# A nanobody against a Clostridium DNA methyltransferase family protein

The target is a methylphosphotriester-DNA--protein-cysteine methyltransferase family protein from Clostridium.

Target sequence: MILKEEEKWDGVINNDENYDGLFYYGVKTTGIVCKPSCKSKEPLRDNVMFFNSFEEAVDKGFRPCKRCRPDLLTFNPIDELAFKIKELFDSYYSSNIELEEKLNGLGVSQNHMIKVFSDKFGITPVKYINALRIEKALALLENTDDTVINIAFLCGFESTSNFYGFFKKQIGITPSEYRSRL

Starting nanobody, with residues numbered in order along the chain: QVQLVESGGGLVQAGGSLRLSCAASGRTFRVFTMGWFRQAPGKEREFVAAINENLGLTYYADSVKGRFTISRDNAKNTVYLQMNSLKPEDTAVYYCAARRSLLVFDFREGNIDYWGQGTQVTVSS

A model of the two together, with the target as the first chain:
Amino acid sequence: MILKEEEKWDGVINNDENYDGLFYYGVKTTGIVCKPSCKSKEPLRDNVMFFNSFEEAVDKGFRPCKRCRPDLLTFNPIDELAFKIKELFDSYYSSNIELEEKLNGLGVSQNHMIKVFSDKFGITPVKYINALRIEKALALLENTDDTVINIAFLCGFESTSNFYGFFKKQIGITPSEYRSRL
Amino acid sequence: QVQLVESGGGLVQAGGSLRLSCAASGRTFRVFTMGWFRQAPGKEREFVAAINENLGLTYYADSVKGRFTISRDNAKNTVYLQMNSLKPEDTAVYYCAARRSLLVFDFREGNIDYWGQGTQVTVSS
């Protein structure tokens, strides 16, 4: 906890959503815990306790406010979309056909998808998908006897030449060299 | 099968700088996300910084942003933590950590595969 109680109190009386998730407050007279931005009637300062987490407040016997629902994660629609896109990448990275089909099902343009993902995660979809493919390749090289050619296709690479080049760029050695060092 | 050896710790006055190094041996260095944790006396070990060069991402704890810089030298199998503008609250044992994954967005104590022995950093007033 790095916030002083004065700053927390100012956040509560101003209903400041910038503090949501950084601390919670409980009203001793009601036994209710709220997030700082709660629109409920301002409590008396003497009746307020502060908590670092919702769980801490529950452990002390407080229950969640039904108006502000400090027990729920607050997502905006853009964050929800970003996580859905990531789930599709995580599940379908090795098949361009399946991935394109699933992404089209989201009903958003490719440019919008790229922006939403990049803004949320700090990395482009292409870089992320390639990292997933290399991670799968490492696992297959370690745990199976599959040929490097088969591993390339299983990971979604279009050619063995592209796979070798990309793998060596990322890992510093060829897939065969990686396997021989295991 | 990976060994991590930290160096560069020591005593420094507030406002000073130190550079920590972590040399890795054993398996191929590039398959790891590398990072640093620290543990102050009487406190839990906490995340400091991590670097995933393959994703082009670096991560910092809020308490060190702008003051600390993580980097890596793949040719030397070494990760560095440049610590500037040091404060007494930075006093801790600093641990090098490695996770065998290229897909790390959260570098948590519970998902670390290899730990170094730690190096002491003491920042005096």
């Amino acid at each position: 906890m790095i916030l002083k109680e004065e700053e927390k109190w100012d956040g509560v009386i101003n209903n400041d959503e910038n503090y949501d998730g950084l601390f919670y407050y409980g009203v001793k007279t009601t036994g209710i815990v709220c997030k700082p931005s709660c629109k409920s009637k301002e409590p008396l300062r003497d009746n307020v306790m502060f908590f670092n987490s919702f769980e801490e407040a529950v452990d002390k016997g407080f229950r969640p406010c039904k108006r502000c629902r400090p027990d729920l994660l607050t997502f905006n629609p853009i964050d929800e979309l970003a996580f859905k896109i990531k789930e599709l990448f995580d599940s379908y990275y090795s098949s361009n056909i399946e991935l394109e089909e699933k992404l089209n099902g989201l009903g958003v343009s490719q440019n919008h998808m790229i922006k939403v993902f990049s803004d949320k995660f700090g990395i482009t979809p292409v870089k992320y998908i390639n990292a997933l493919r290399i991670e799968k390749a490492l696992a297959l090289l370690e745990n199976t006897d599959d040929t490097v050619i088969n591993i390339a296709f299983l990971c979604g690479f279009e050619s063995t030449s592209n796979f070798y080049g990309f793998f060596k760029k990322q890992i510093g050695i060829t897939p065969s060299e990686y396997r021989s060092r295991l | 099968q990976v060994q991590l050896v930290e160096s560069g710790g020591g005593l420094v006055q507030a406002g000073g700088s130190l550079r920590l190094s972590c040399a890795a041996s054993g398996r191929t260095f590039r398959v790891f996300t590398m990072g640093w944790f620290r543990q102050a006396p009487g406190k839990e070990r906490e995340f400091v910084a991590a670097i995933n060069e393959n994703l082009g991402l670096t991560y910092y704890a809020d308490s060190v942003k702008g003051r600390f810089t993580i980097s890596r030298d793949n040719a030397k199998n070494t990760v560095y933590l440049q610590m500037n503008s040091l404060k007494p609250e930075d006093t801790a044992v600093y641990y090098c950590a490695a996770r065998r994954s290229l897909l790390v967005f959260d570098f948590r104590e519970g998902n670390i595969d290899y730990w170094g022995q730690g190096t002491q950093v003491t920042v005096s007033s």

The structures described here, and the effect of every sequence change, were inferred from a structure prediction model's own judgement of the interface; nothing was measured.

## CDR1, CDR2 and CDR3 at first contact

The first step made two swaps in the reference, meaning the best design so far, which at this point was the starting nanobody. One was T to Y at position 28, in CDR1, where T28 rested against the target's Y178. The other was L to R at position 57, in CDR2, where L57 only grazed the target's F121 and G122. Binding to the target under this pair was predicted to be severely impaired, so the reference did not change. The model gave no trustworthy placement for either new side chain. A charged R57 may have been a poor neighbor for the nonpolar ring of F121, but with two swaps made together the loss cannot be assigned to either.

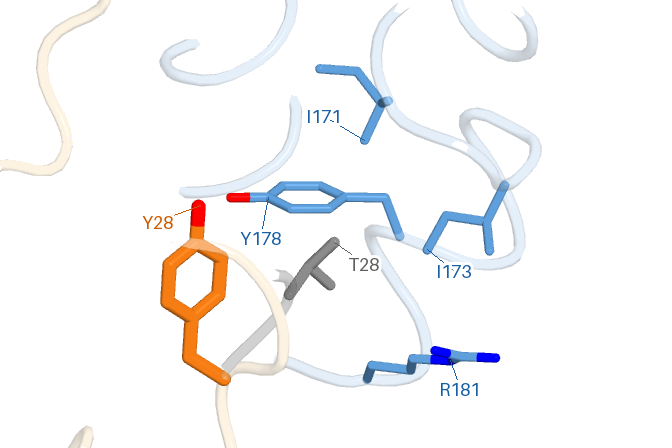
The swap T to Y at position 28 laid onto the earlier design's pose, near the target's I171, I173, Y178 and R181, with the old side chain in gray, the new one in orange and the target's residues in blue. Only one of the repeated predictions is pictured each time, with dashes for its possible hydrogen bonds; a bond that most other predictions lack is treated as absent in the text.

The second step also paired two swaps: L to I at position 55, in CDR2, and L to V at position 103, in CDR3. L55 sat against the target's I123 and A131, while L103 nestled among Y128, A131, L132 and E135. The binder with both swaps was expected to bind the target about as avidly as the reference, which was kept. I55 held on to I123 but lost A131; V103 kept Y128, A131 and L132 but lost E135. Both new residues were still nonpolar, which probably explains why so little changed.

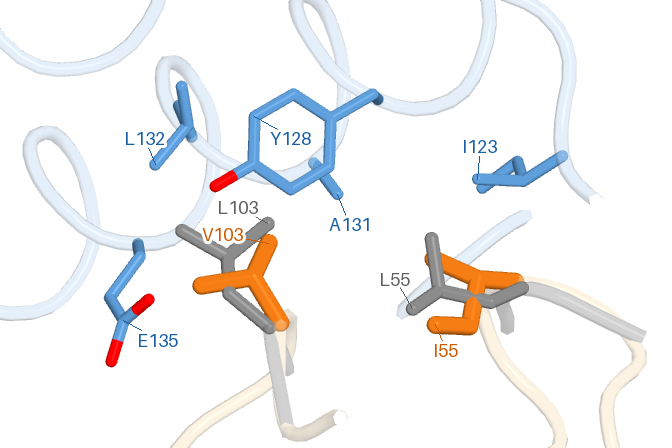
The swaps L to I at position 55 and L to V at position 103, with the old binder laid onto the new pose, beside the target's I123, Y128, A131, L132 and E135.

## CDR3 against I134, L138 and Y128

The third step was a single swap, L to Q at position 102 in CDR3. L102 pressed its side chain against the target's I134 and L138, and its backbone hydrogen-bonded to E135. With Q at this position, predicted binding to the target got worse, and the reference stood. Q102 could not be placed with confidence, so its contacts are unknown. Q is close to L in size but polar, and a polar group is likely to be a poor partner for I134 and L138.

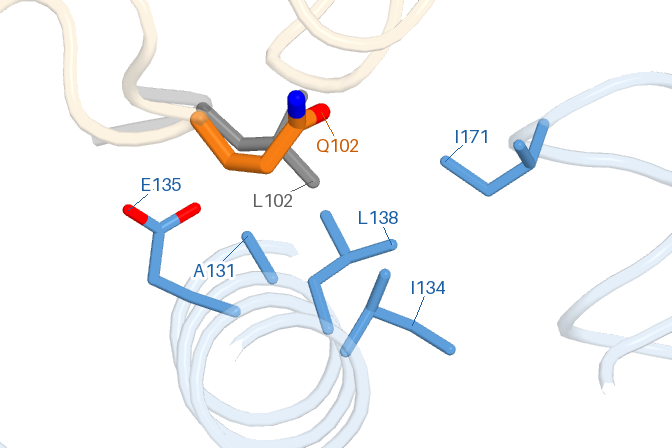
The swap L to Q at position 102 laid onto the earlier design's pose, with the target's A131, I134, E135, L138 and I171.

The fourth step made two swaps in CDR3: L to D at position 103 and F to N at position 105. In the reference, L103 touched the target's Y128, A131, L132 and E135, and F105 lay against F121 and Y128. In the modelled complex with the target, the double variant bound far less favorably than the reference, which was retained. Neither new side chain had a dependable position. Both swaps put small polar or charged groups where nonpolar ones had been, a likely cause of the loss, though the step does not show which mattered more.

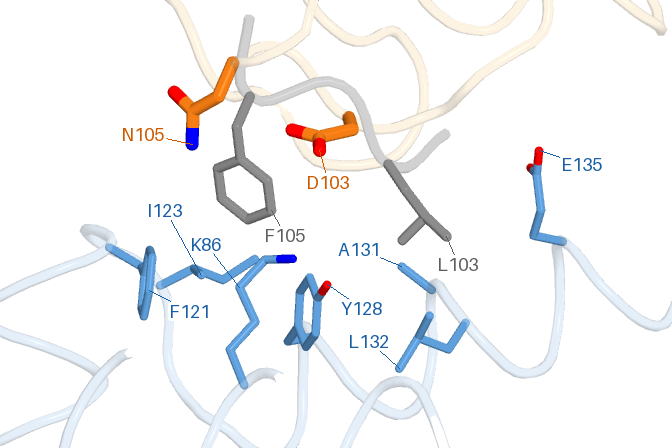
The swaps L to D at position 103 and F to N at position 105 laid onto the earlier design's pose, with the target's K86, F121, I123, Y128, A131, L132 and E135.

The fifth step returned to position 102 with L to E. The starting point was the same: L102 against the target's I134 and L138, its backbone bonded to E135. Placed in the reference, E102 was predicted to shift binding to the target strongly in the unfavorable direction, and it was not carried forward. No reliable contacts could be read for it. A negative charge set between two nonpolar residues and close to the target's own negative E135 would be expected to fit badly.

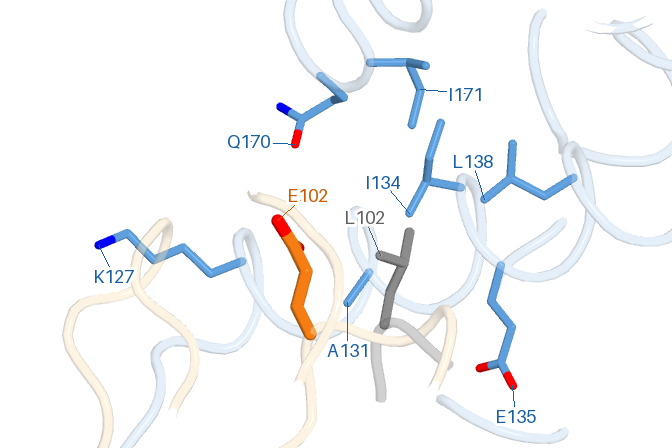
The swap L to E at position 102, with the target's K127, A131, I134, E135, L138, Q170 and I171.

## CDR2 over I123 and A131

The sixth step changed L to R at position 55 in CDR2. L55 covered the target's I123 and A131, both nonpolar. Engineered into the reference, this swap was predicted to loosen binding to the target greatly, so L55 stayed. The model did not settle on a position for R55. A long, charged side chain probably could not replace the nonpolar contact that L55 had made.

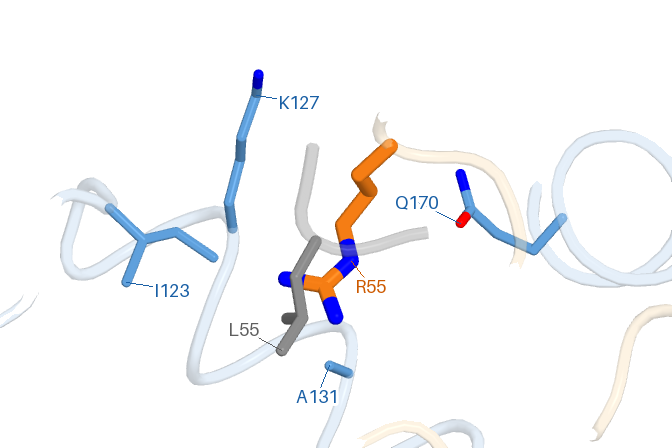
The swap L to R at position 55 laid onto the earlier design's pose, with the target's I123, K127, A131 and Q170.

The seventh step tried L to T at the same position, 55, where L55 was still touching the target's I123 and A131. Binding to the target under this swap was predicted to be severely impaired, and the reference was unchanged. T55 had no well-defined contacts. T carries no charge, but it is smaller than L and has a polar hydroxyl, so it likely offered I123 and A131 too little nonpolar surface.

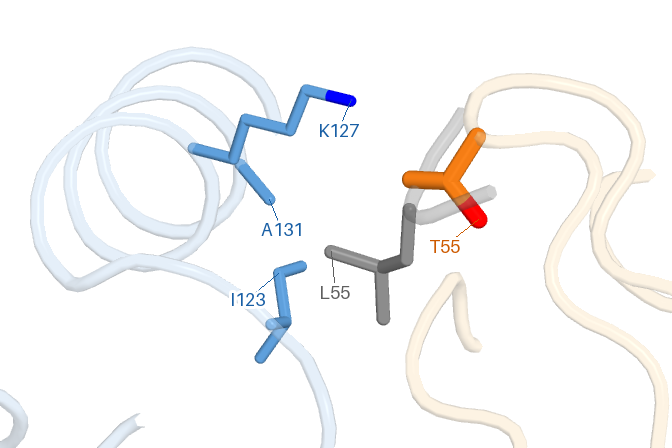
The swap L to T at position 55 laid onto the earlier design's pose, with the target's I123, K127 and A131.

## CDR3 along the Y128 to L138 stretch

The eighth step changed two neighbors in CDR3: L to F at position 102 and L to E at position 103. L102 was touching the target's I134 and L138, with its backbone bonded to E135, and L103 was touching Y128, A131, L132 and E135. The binder with both swaps was expected to bind the target about as avidly as the reference, which stayed in place. The whole pose moved. F102 took over the contacts with Y128, A131, L132 and E135, while E103 formed a salt bridge with the target's K86 and a hydrogen bond to Y128, though it also came near the like-charged D90. In CDR1, R30 lost its contacts with K169, I171 and G172, while F29 gained I171 and Y178 and R27 gained a hydrogen bond to the backbone of R181. Gains and losses seem to have roughly balanced.

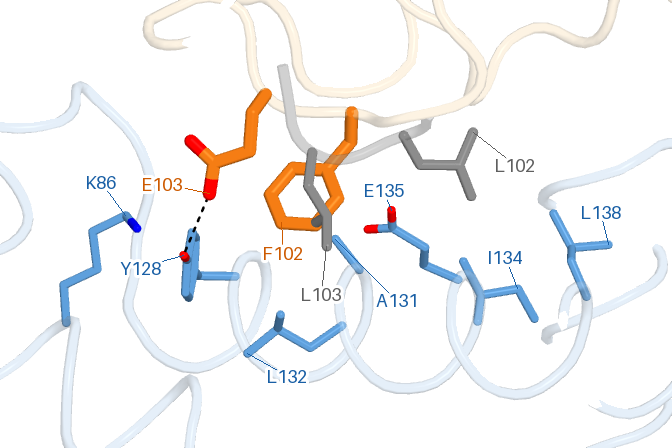
The swaps L to F at position 102 and L to E at position 103, with the target's K86, Y128, A131, L132, I134, E135 and L138.

The ninth step was L to M at position 103 alone, with L103 again among the target's Y128, A131, L132 and E135. For this swap, predicted binding to the target stayed about where it was, and the reference kept its L. M103 touched the same four residues. L and M are both nonpolar and similar in size, which fits the flat result.

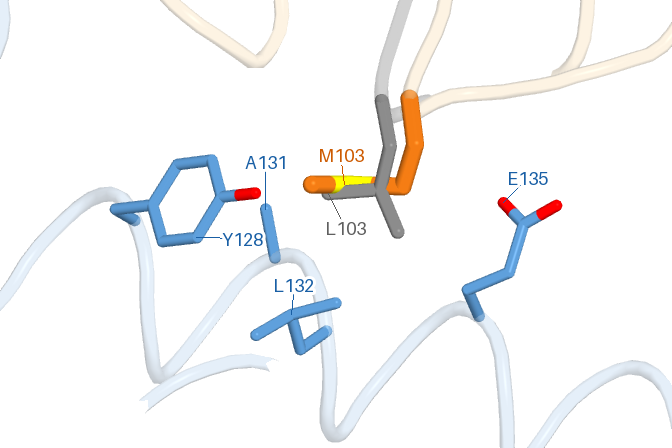
The swap L to M at position 103, with the target's Y128, A131, L132 and E135.

## CDR1 at R30, CDR3 at F105 and L102

The tenth step changed R to I at position 30 in CDR1. R30 hydrogen-bonded through its side chain to the backbone of the target's K169 and lay against I171 and G172. In the modelled complex with the target, the I30 variant bound less favorably than the reference, so R30 remained. I30 had no clear placement. I is nonpolar and cannot make a side-chain hydrogen bond, so losing the link to K169 is a plausible reason.

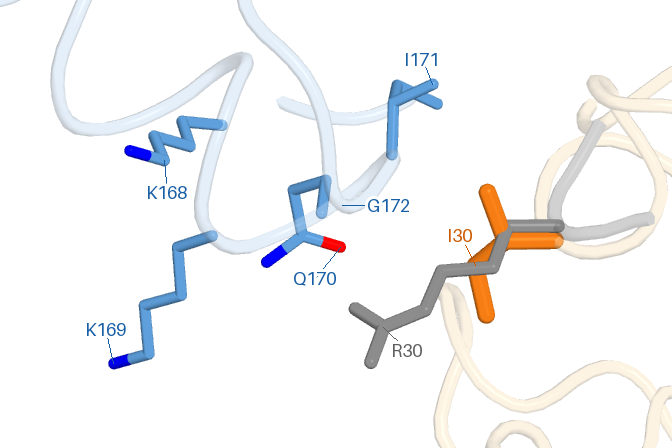
The swap R to I at position 30 laid onto the earlier design's pose, with the target's K168, K169, Q170, I171 and G172.

The eleventh step changed F to M at position 105 in CDR3, where F105 lay against the target's F121 and Y128. Placed in the reference, this swap was predicted to shift binding to the target unfavorably, and F105 was kept. The contacts of M105 could not be resolved. M is nonpolar but has no ring, so what was lost may be aromatic contact with F121 and Y128.

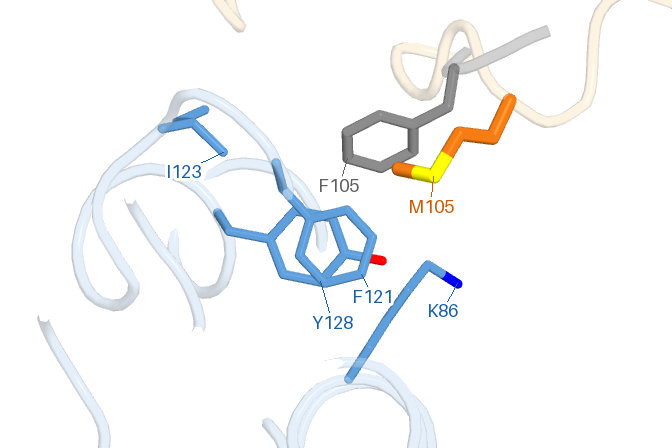
The swap F to M at position 105, with the target's K86, F121, I123 and Y128.

The twelfth step changed L to A at position 102, where L102 was in contact with the target's I134 and L138 and its backbone was bonded to E135. Engineered into the reference, this swap was predicted to loosen binding to the target greatly, and it was dropped. A102 was not confidently positioned. A is nonpolar but much smaller than L, so it probably left I134 and L138 poorly covered.

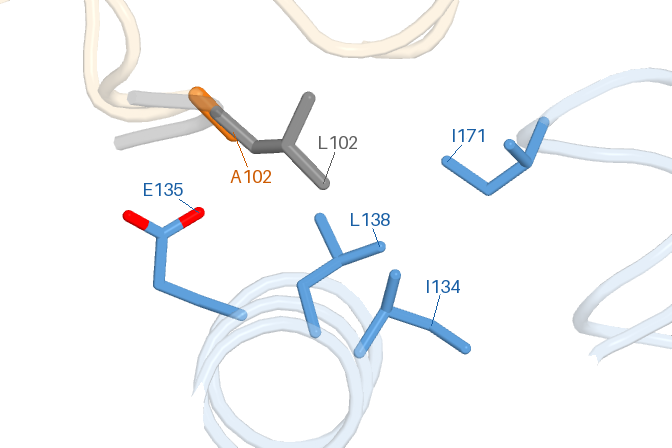
The swap L to A at position 102 laid onto the earlier design's pose, with the target's I134, E135, L138 and I171.

## CDR1 near Y178 and E142, with F105 in CDR3

The thirteenth step combined F to Y at position 29, in CDR1, with F to W at position 105, in CDR3. F29 had no steady contact with the target, and F105 lay against F121 and Y128. Binding to the target under this pair was predicted to be improved, and both swaps were carried forward into a new reference. The pose shifted. Y29 now touched the target's Y178, while W105 reached I123, Y128 and A131 and hydrogen-bonded to Y128. R30 exchanged its contacts with K169, I171 and G172 for a salt bridge with E142, and F32 met L138. The larger aromatic surface of W105 may have helped, but the two swaps were not tested apart.

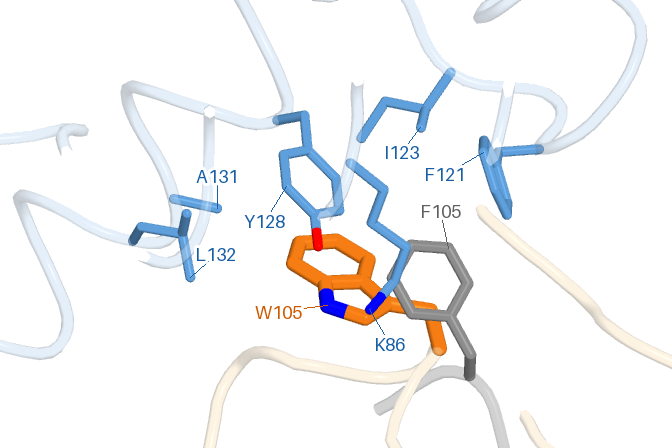
The swap F to W at position 105, with the target's K86, F121, I123, Y128, A131 and L132.

The fourteenth step made two neighboring swaps in CDR1: Y to R at position 29 and R to S at position 30. In the new reference, Y29 touched the target's Y178, and R30 held a salt bridge with E142, a hydrogen bond to Y178 and contact with L138. The binder with both swaps was expected to bind the target less avidly than the reference, which was kept. R29 made only slight contact with R181, and S30 only slight contact with Y178. R100 gained a salt bridge with E142 and W105 met K86, but Y59 lost a hydrogen bond to the backbone of F121, and L103 and W105 both lost A131. Losing R30's charge opposite E142 is a likely contributor, though the two swaps cannot be separated.

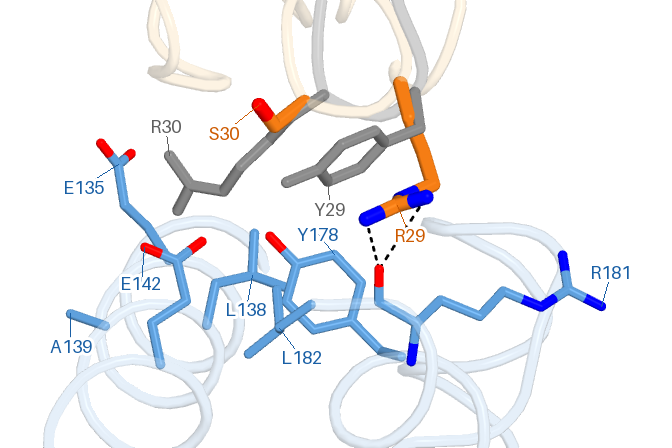
The swaps Y to R at position 29 and R to S at position 30, with the target's E135, L138, A139, E142, Y178, R181 and L182.

The fifteenth step changed M to D at position 34 in CDR1, where M34 had no steady contact with the target. With this swap, predicted binding to the target got better, and D34 joined the reference. D34 made no steady contact either. Around it, V31 gained L138 and I171, and W105 gained a hydrogen bond to the backbone of F121, while R30 lost some contact with E142 and F32 lost L138 and I171. Any effect of D34 was therefore indirect, and the contacts do not explain it.

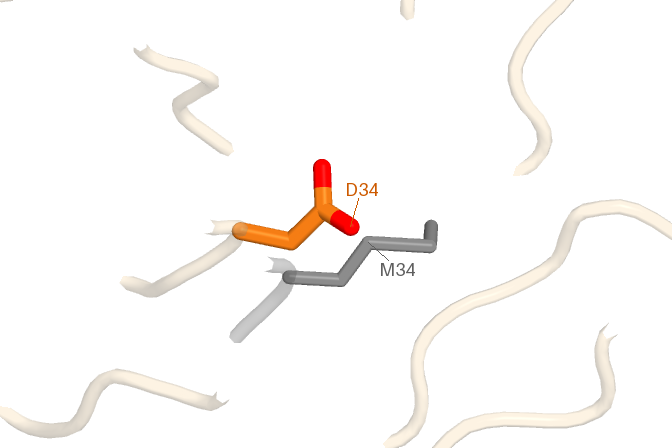
The swap M to D at position 34, with no target residue close enough to be drawn.

## CDR2 beside F121, and CDR1 at V31

The sixteenth step changed Y to W at position 59 in CDR2, where Y59 had no steady contact with the target in the current reference. In the modelled complex with the target, the W59 variant bound more favorably than the reference and replaced it. W59 now lay against the target's K120 and F121. The larger aromatic side chain of W probably supplied nonpolar surface that Y59 had not brought to bear.

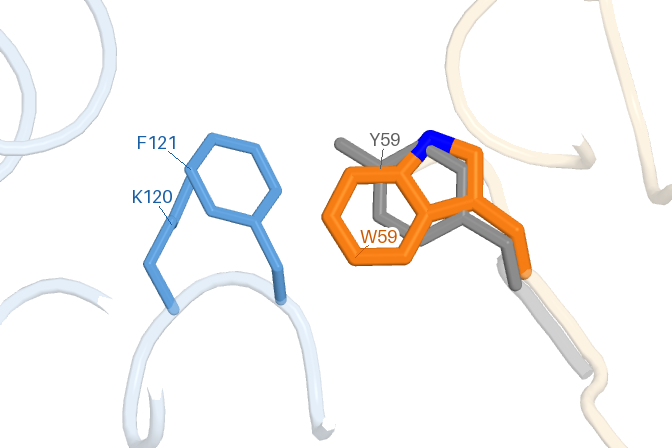
The swap Y to W at position 59, with the target's K120 and F121.

The seventeenth step paired V to R at position 31, in CDR1, with L to Y at position 55, in CDR2. V31 touched the target's L138 and I171, and L55 touched A131 and Q170. Placed in the reference, the pair was predicted to shift binding to the target strongly in the unfavorable direction, and neither swap was kept. The pose moved even though new polar contacts formed: R31 made salt bridges with E135 and E142 and a hydrogen bond to Y178, and Y55 hydrogen-bonded to Q170. Against that, V31's contact with I171 and L55's with A131 were gone, W59 lost K120, and W105 lost its hydrogen bond to F121. The lost nonpolar contact may have outweighed the new charge pairs, but the contacts do not settle it.

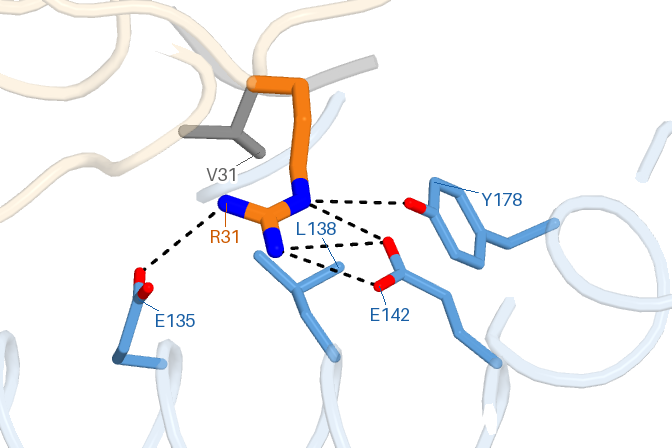
The swap V to R at position 31, with the old binder laid onto the new pose and the target's E135, L138, E142 and Y178.

## The final complex

The best design was the reference that came out of the W59 step. It carried four swaps from the start: F to Y at position 29, M to D at 34, Y to W at 59 and F to W at 105. It was predicted to bind far better than the starting nanobody, with moderate confidence in the modelled interface.

Final design: QVQLVESGGGLVQAGGSLRLSCAASGRTYRVFTDGWFRQAPGKEREFVAAINENLGLTWYADSVKGRFTISRDNAKNTVYLQMNSLKPEDTAVYYCAARRSLLVWDFREGNIDYWGQGTQVTVSS

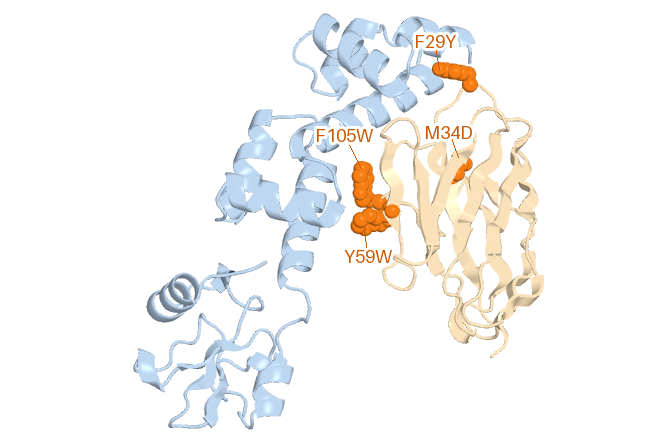
The whole final complex, with the target in pale blue, the binder in pale orange and the side chains that differ from the start shown as orange spheres.

## What this target wants from a binder

The predictions favor a nonpolar core from CDR3 and CDR2, edged by a few well-placed charges. Position 102, against the target's I134 and L138, carried much of the interface and favored a large nonpolar side chain: A, Q and E all weakened predicted binding when tried alone, while F held level only alongside E at 103. Position 55 favored L. I was tolerated alongside V at 103, but T and R were each strongly disfavored. Position 103 was more forgiving, since M alone changed little, as did V and E in their pairs; D was tried only in a pair that fared badly.

Position 105, facing F121 and Y128, favored an aromatic ring. M alone was weaker, and W was part of an improved pair. Position 59 favored W beside K120 and F121, the clearest single gain with a contact to account for it. In CDR1, position 30 favored R, which could pair with the target's negative E142; I alone was weaker, and S was weaker in a pair. Y at 29 came in with W105, so its own share is unknown, and D at 34 helped for reasons the contacts do not show.

What the predictions disfavor most clearly is polar, charged or undersized side chains at positions 55 and 102. The pair of R31 and Y55 adds a caution: new salt bridges to E135 and E142 did not guarantee a better predicted binder when nonpolar contacts were lost along with them.